# Nanobody against a *Hyellaceae* CHAT domain-containing protein: mutations at the binding loops

The surface covered here is a mostly polar, positively charged patch on a CHAT domain-containing protein from Hyellaceae. One helix supplies arginine, glutamine and lysine side chains along an exposed face, and a neighboring strand and loop add a valine, a tryptophan and more lysine. The binder is a nanobody, a single antibody domain that reaches this patch mainly with its second and third binding loops (CDR2 and CDR3). Structures and outcomes alike are computed; nobody has measured binding for any design on this page.

Target sequence: MATSRVDLLNPNPHTAYFSTIILEDRTAVIVNFPGGKTKIVWHKNKGKAAVTQEINQFRRGLENFYTQFDLALGQNLYRWLIQPFAKDLQQEQITTLVFIQDGLLRSIPMAALHDGKQFLIQKYAIALPLV

Starting nanobody: EVQLQESGGGLVQAGGSLRLSCAASGRTSDIVKQGWFRQAPGKEREFVAEIYVDNGGTYYADSVKGRFTISRDNAKNTVYLQMNSLKPEDTAVYYCAANEDYDDDYDYWGQGTQVTVSS

Predicted starting complex, target first:
Amino acid sequence: MATSRVDLLNPNPHTAYFSTIILEDRTAVIVNFPGGKTKIVWHKNKGKAAVTQEINQFRRGLENFYTQFDLALGQNLYRWLIQPFAKDLQQEQITTLVFIQDGLLRSIPMAALHDGKQFLIQKYAIALPLV
Amino acid sequence: EVQLQESGGGLVQAGGSLRLSCAASGRTSDIVKQGWFRQAPGKEREFVAEIYVDNGGTYYADSVKGRFTISRDNAKNTVYLQMNSLKPEDTAVYYCAANEDYDDDYDYWGQGTQVTVSS
Repeated sequence: MATSRVDLLNPNPHTAYFSTIILEDRTAVIVNFPGGKTKIVWHKNKGKAAVTQEINQFRRGLENFYTQFDLALGQNLYRWLIQPFAKDLQQEQITTLVFIQDGLLRSIPMAALHDGKQFLIQKYAIALPLV
Repeated sequence: EVQLQESGGGLVQAGGSLRLSCAASGRTSDIVKQGWFRQAPGKEREFVAEIYVDNGGTYYADSVKGRFTISRDNAKNTVYLQMNSLKPEDTAVYYCAANEDYDDDYDYWGQGTQVTVSS
């Protein structure tokens, strides 16, 4: 049986691929699931300036890792990057997240995002592609 | 085809508490998030809190964090906003909202309920 072109884009049955497109006035988060399923969520209030500000606040919070405020900043990133896909990740039995990040988001450790109960790395293996 | 009905607004003295309710009816099975917004006279509508229906994730505006709590009763399709330590600046019309996807927009809105906090 010939493999579909969609299967070539995501051959791992338990891996989801996250990518982002950051525009001046909005950001898309794109997730590719096994079998070529793709889900896109737009955040119309997350333009380049807003994302830059949020990343800067998060990075400053990592310097003060022992404060309760630092966990809230990681929760805010989780809210728009991960939360919209949390049900799909469970339903597709995903165990590994691969992040193909736009430049601004490449500077943050995705493993440190927090859902209010636990860190992302406590739920998933986190990988960054070499190329 | 989704209807939202707020209740529980009223007049309260500063430092007091109120609990708002938002009952959803109609075709509710596709709702993925519900939230509360407020609009004070002469100001734009602002985000207060939201809850993700299927996994319970909650998020708050900084101005209400620690004082307000959003929750949901799945059996009743009802979202609550517990408002504690109320201040005069919390005076506003509070709107319930719901959406069928995870983007930042909300497509369904209630009529609003007035909350007035006296000093």

Numbering is sequential along each chain, so the nanobody positions do not follow a standard antibody scheme.

In the starting model, the binder's E50 forms a salt bridge with the target's R79, and F47 and Y59 also lie against that arginine. Y52, N55 and Y59 meet the target's Q83, while D54 rests on K87. From CDR3, Y102 covers V41 and P84, and D105 pairs with K44. Each round mutates the best design so far, called the template.

## Y52N with D103E

My guess is that Y52N in CDR2 and D103E in CDR3, made together, weaken binding. The template stays as it was. Y52 lies against the target's Q83, and D103 only just reaches W42. With both mutations the model no longer gives a placement worth trusting, so the new contacts cannot be read. Asparagine has no aromatic ring to cover Q83, which may be part of the problem, but the two changes are not separated.

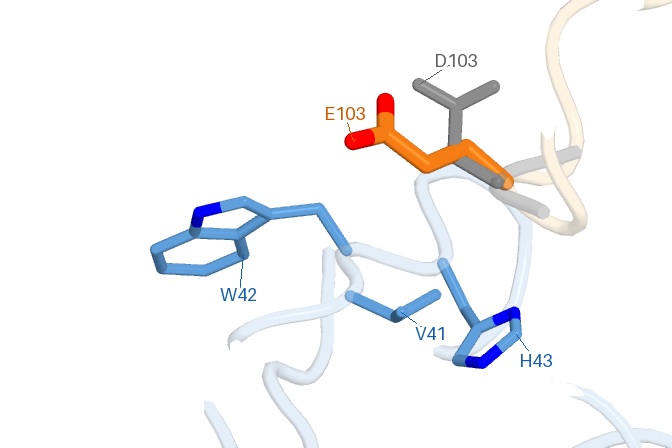
D103E beside the target's V41, W42 and H43, with the old side chain in gray, the new one in orange and the target's residues in blue. In every panel, a dashed line is a polar contact in that particular model; the discussion ignores those that don't recur across predictions.

## D54S

Introduce D54S in CDR2 and what you get is a predicted decline in binding, so the template is kept. D54 sits against the target's K87, where an acid suits a lysine. Serine is smaller and uncharged, which probably leaves K87 less well answered. The interface with S54 is not predicted with any confidence.

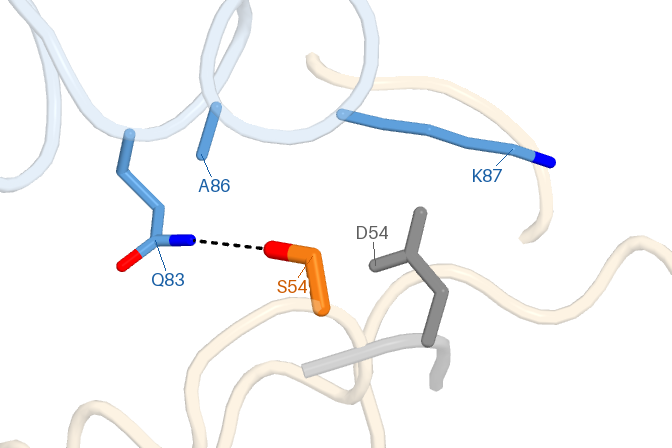
D54S near the target's Q83, A86 and K87.

## N55L

Carrying N55L in CDR2, the binder is predicted to be impaired in binding relative to the running best, and the mutation is dropped. N55 hydrogen-bonds to the target's Q83. Leucine is greasy and cannot make that bond, a likely reason for the loss on such a polar stretch. Again, the model offers no reliable view of the new side chain at work.

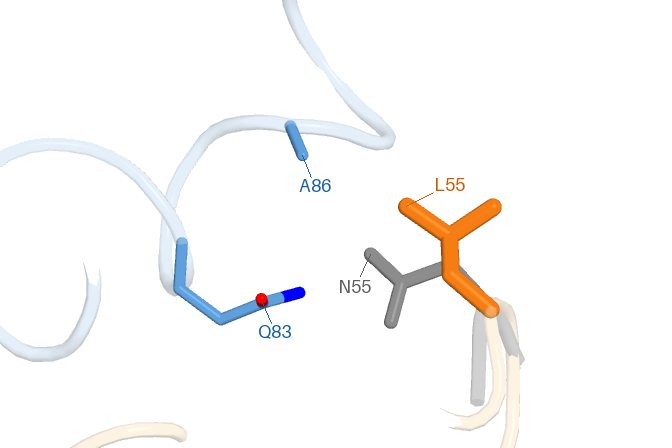
N55L, laid onto the earlier design's pose, near the target's Q83 and A86.

## N55D with G57R and D101E

According to the prediction, the variant with N55D and G57R in CDR2 and D101E in CDR3 binds the target worse than the running best. None of the three is carried forward. Beforehand, N55 bonds to the target's Q83, G57 lightly grazes the same glutamine, and D101 has no lasting contact. Afterward the pose is uncertain. R57 brings positive charge to an already basic surface, which may hurt, but the round cannot say which mutation is responsible.

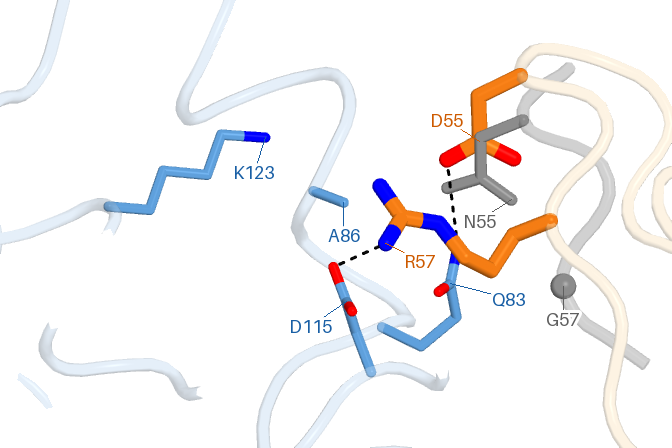
N55D and G57R near the target's Q83, A86, D115 and K123.

## Y59G

My guess is that Y59G, at the far end of CDR2, weakens binding; the template remains unchanged. Y59 does two jobs: its ring covers the target's R79, and it hydrogen-bonds to Q83. Glycine has no side chain to do either, the probable cause of the decline. No dependable interface is predicted once the tyrosine is gone.

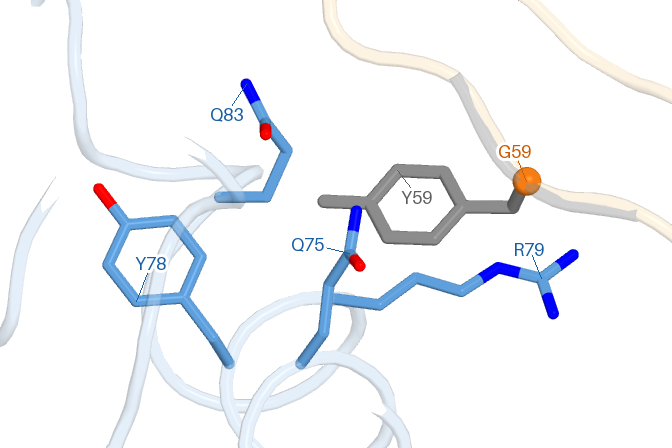
Y59G, laid onto the earlier design's pose, near the target's Q75, Y78, R79 and Q83.

## G57N

Introduce G57N in CDR2 and what you get is a predicted improvement in binding. N57 enters the template. Where G57 merely grazes the target's Q83, N57 hydrogen-bonds to it and also lies against D115. The neighboring T58 gains a backbone hydrogen bond to Q75. The gain plausibly comes from putting a small polar side chain where there was none, facing polar partners.

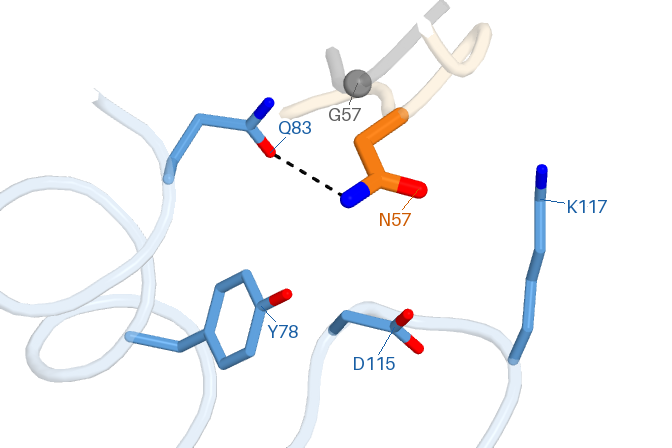
G57N near the target's Y78, Q83, D115 and K117.

## N55D

Carrying N55D, this time alone, the binder is predicted to be improved in binding relative to the running best. D55 joins N57 in the template. The contacts of residue 55 itself hold steady: a hydrogen bond to the target's Q83 and a backbone hydrogen bond to K117. Next door, D54 now forms a salt bridge with K87. The added negative charge probably suits this lysine-rich edge.

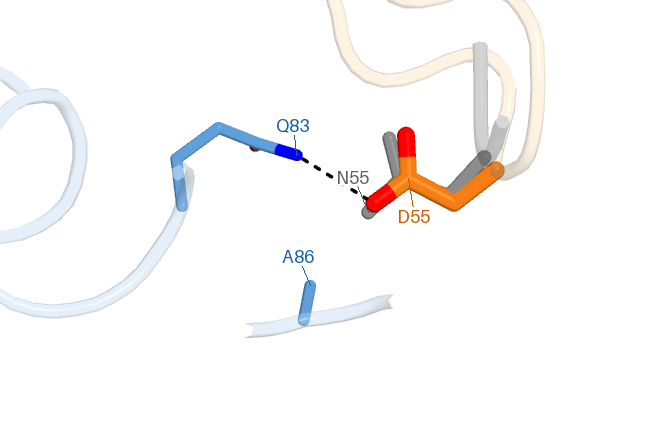
N55D near the target's Q83 and A86.

## Y52F

According to the prediction, the Y52F variant binds the target worse than the running best, so Y52 stays. F52 still covers the target's Q83, and the changes lie around it. F47 comes away from R79, D55 loses its backbone bond to K117, and N57 no longer touches D115. D104 gains a salt bridge with R79, but the binder's K33 now sits near that arginine, like charge facing like. The lost contacts and this repulsion may together outweigh the new salt bridge.

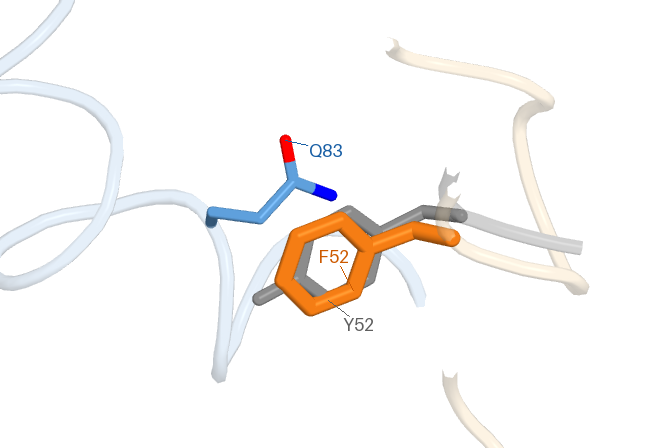
Y52F against the target's Q83.

## Y59D

My guess is that Y59D weakens binding severely; the template keeps its tyrosine. In the current model Y59 spreads over the target's Q75, R79 and Q83 and hydrogen-bonds to Q83. Aspartate could in principle attract R79, but it is far smaller and has no ring, so most of that cover is probably lost. The model cannot place this variant convincingly.

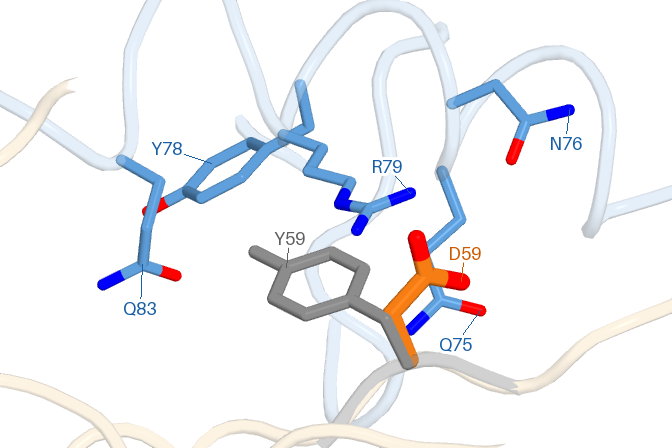
Y59D, laid onto the earlier design's pose, near the target's Q75, N76, Y78, R79 and Q83.

## D54S with D105E

Introduce D54S in CDR2 together with D105E in CDR3 and what you get is a predicted improvement in binding. Both mutations enter the template. The contacts do not explain this: S54 still touches the target's K87 but gives up the salt bridge, and E105 makes only slight contact with K44, which D105 had paired with. The one visible gain is a hydrogen bond from D104 to N45. D54S was predicted to be harmful in the starting design, but the template now has D55 and N57, and D105E comes along too. Neither mutation can be credited alone.

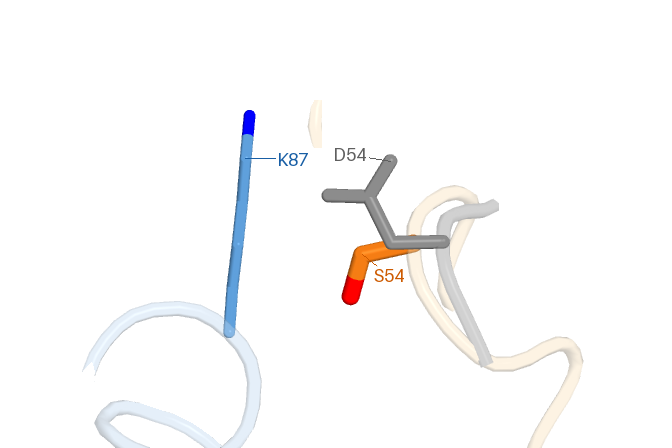
D54S at the target's K87.

## Y52F with N99D and Y102I

Carrying Y52F in CDR2 with N99D and Y102I in CDR3, the binder is predicted to be improved in binding relative to the running best. All three are carried forward. F52 now covers the target's R79 as well as Q83, and I102 reaches V41 in addition to P84. Residue 99 has no steady contact before or after. F47 leaves R79, and D104 drops its bond to N45. Greasy isoleucine against valine and proline is a sensible match and may contribute, but the three effects are not separated.

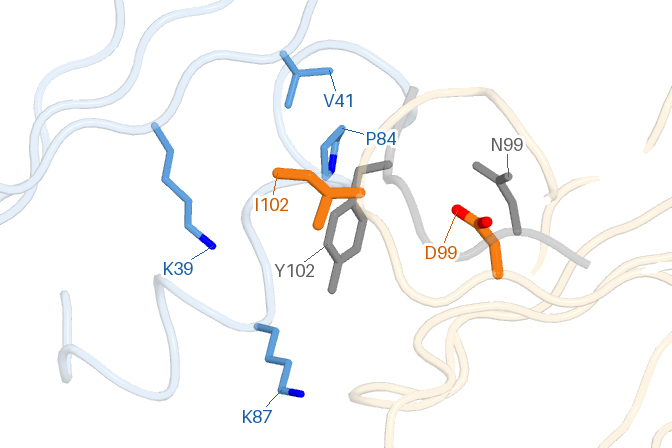
Y102I and N99D near the target's K39, V41, P84 and K87.

## F52S with D104S

According to the prediction, the variant with F52S in CDR2 and D104S in CDR3 binds the target far worse than the running best. The template is kept. F52 covers the target's R79 and Q83, while D104 hydrogen-bonds to H43. Serine is too small to replace the ring and lacks aspartate's charge, so both swaps may cost something, in unknown shares. No trustworthy pose emerges.

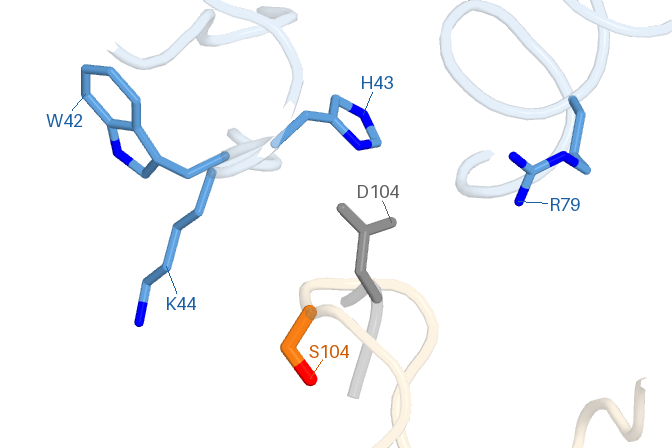
D104S near the target's W42, H43, K44 and R79.

## F52W

My guess is that F52W leaves binding about unchanged, and the template keeps F52. W52 covers the target's Q83 and P84 but gives up R79, which F47 picks up instead. One aromatic ring stands in for another, and the contacts gained and lost seem roughly to balance.

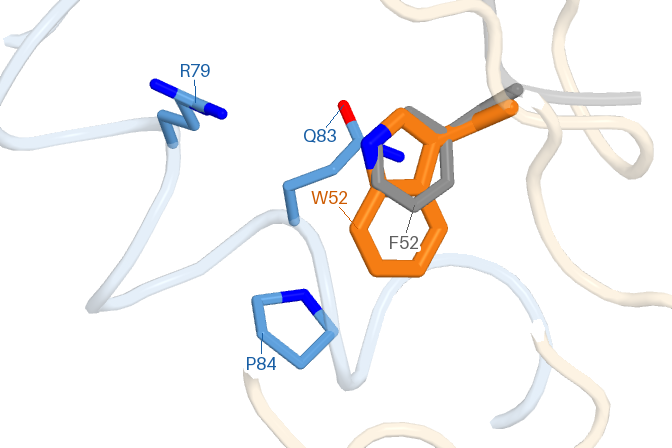
F52W near the target's R79, Q83 and P84.

## D55Q

Introduce D55Q and what you get is a steep predicted decline in binding, so D55 stays. D55 hydrogen-bonds to the target's Q83, and its backbone bonds to K117. Glutamine is polar too, but it is longer and carries no charge. Losing the negative charge beside basic residues is the likeliest cost. The prediction gives no firm contacts for Q55.

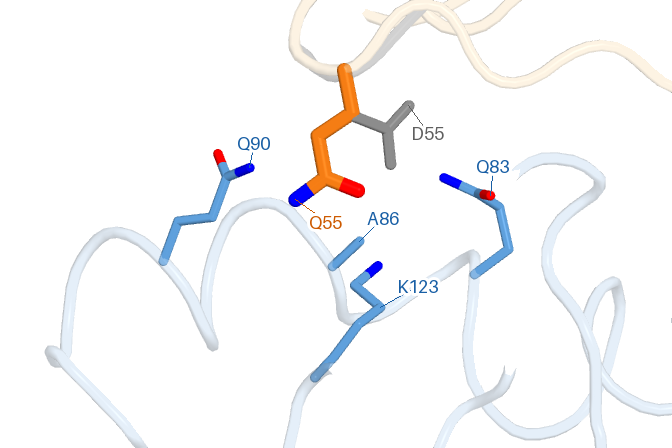
D55Q, laid onto the earlier design's pose, near the target's Q83, A86, Q90 and K123.

## Y59H

Carrying Y59H, the binder is predicted to be badly impaired in binding relative to the running best, and the mutation is dropped. Y59 still covers the target's Q75, R79 and Q83 and bonds to Q83. Histidine keeps a ring, but a smaller one without tyrosine's hydroxyl, and that is probably not enough here. Its interface is not confidently modeled.

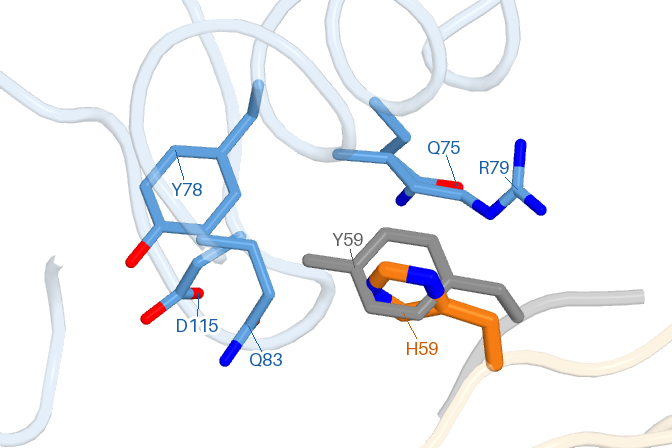
Y59H near the target's Q75, Y78, R79, Q83 and D115.

## E50D with D55S

According to the prediction, the variant with E50D and D55S, both in CDR2, binds the target far worse than the running best. The template stands. E50 holds the salt bridge with the target's R79, and D55 bonds to Q83 and K117. Aspartate keeps the charge at 50 but is shorter; serine removes the charge at 55. Either could do harm, and without a reliable pose the round does not divide the blame.

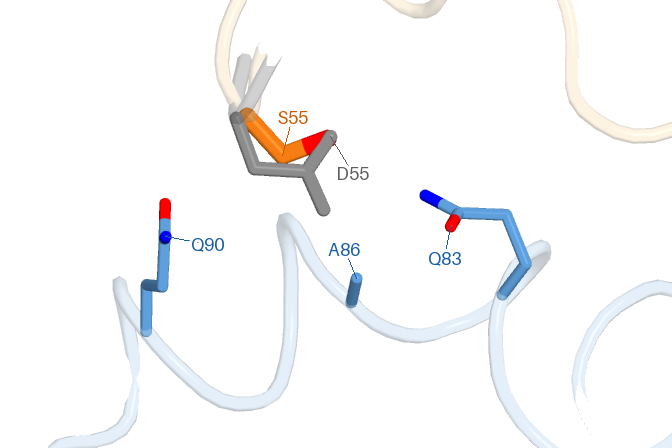
D55S, laid onto the earlier design's pose, near the target's Q83, A86 and Q90.

## The best design

The best design is the template from the round that brought in Y52F, N99D and Y102I. It also carries D54S, N55D, G57N and D105E, and it is predicted to bind far better than the starting nanobody. In its model, E105 forms a salt bridge with the target's K44.

Final nanobody: EVQLQESGGGLVQAGGSLRLSCAASGRTSDIVKQGWFRQAPGKEREFVAEIFVSDGNTYYADSVKGRFTISRDNAKNTVYLQMNSLKPEDTAVYYCAADEDIDDEYDYWGQGTQVTVSS

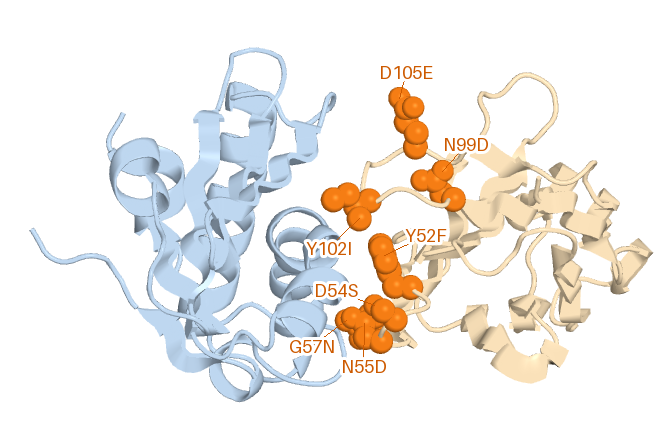
The whole final complex, with the target in pale blue, the binder in pale orange and the side chains that differ from the start as orange spheres.

## What this target wants from a binder

The predictions favor a CDR2 that lies along the helix from Q75 to K87 and answers its charge. Y59 is the clearest anchor: glycine, aspartate and histidine all fare worse there, so a full tyrosine is favored over R79 and Q83. Position 55 favors aspartate, which improves on asparagine when changed alone, whereas glutamine is much worse; leucine also fails in place of the original asparagine. Position 57 favors asparagine over glycine. Arginine there looks risky, though it was tried only alongside other mutations.

Position 52 seems to want an aromatic ring. Phenylalanine and tryptophan come out about equal in the final setting, yet phenylalanine was worse in an earlier one, and the small polar replacements were tried only in pairs. Position 54 also depends on its surroundings, with serine doing worse in the starting design but belonging to a later improvement. E50 is best kept for its salt bridge with R79, although its shorter replacement was never tested alone.

In CDR3, the model supports a greasy side chain at 102 against V41 and P84, and acids at 104 and 105 facing H43 and K44, but no round isolates any of these. Overall, the predictions advise against shrinking the aromatic contacts, stripping negative charge from position 55, or adding positive charge to a surface that already has plenty.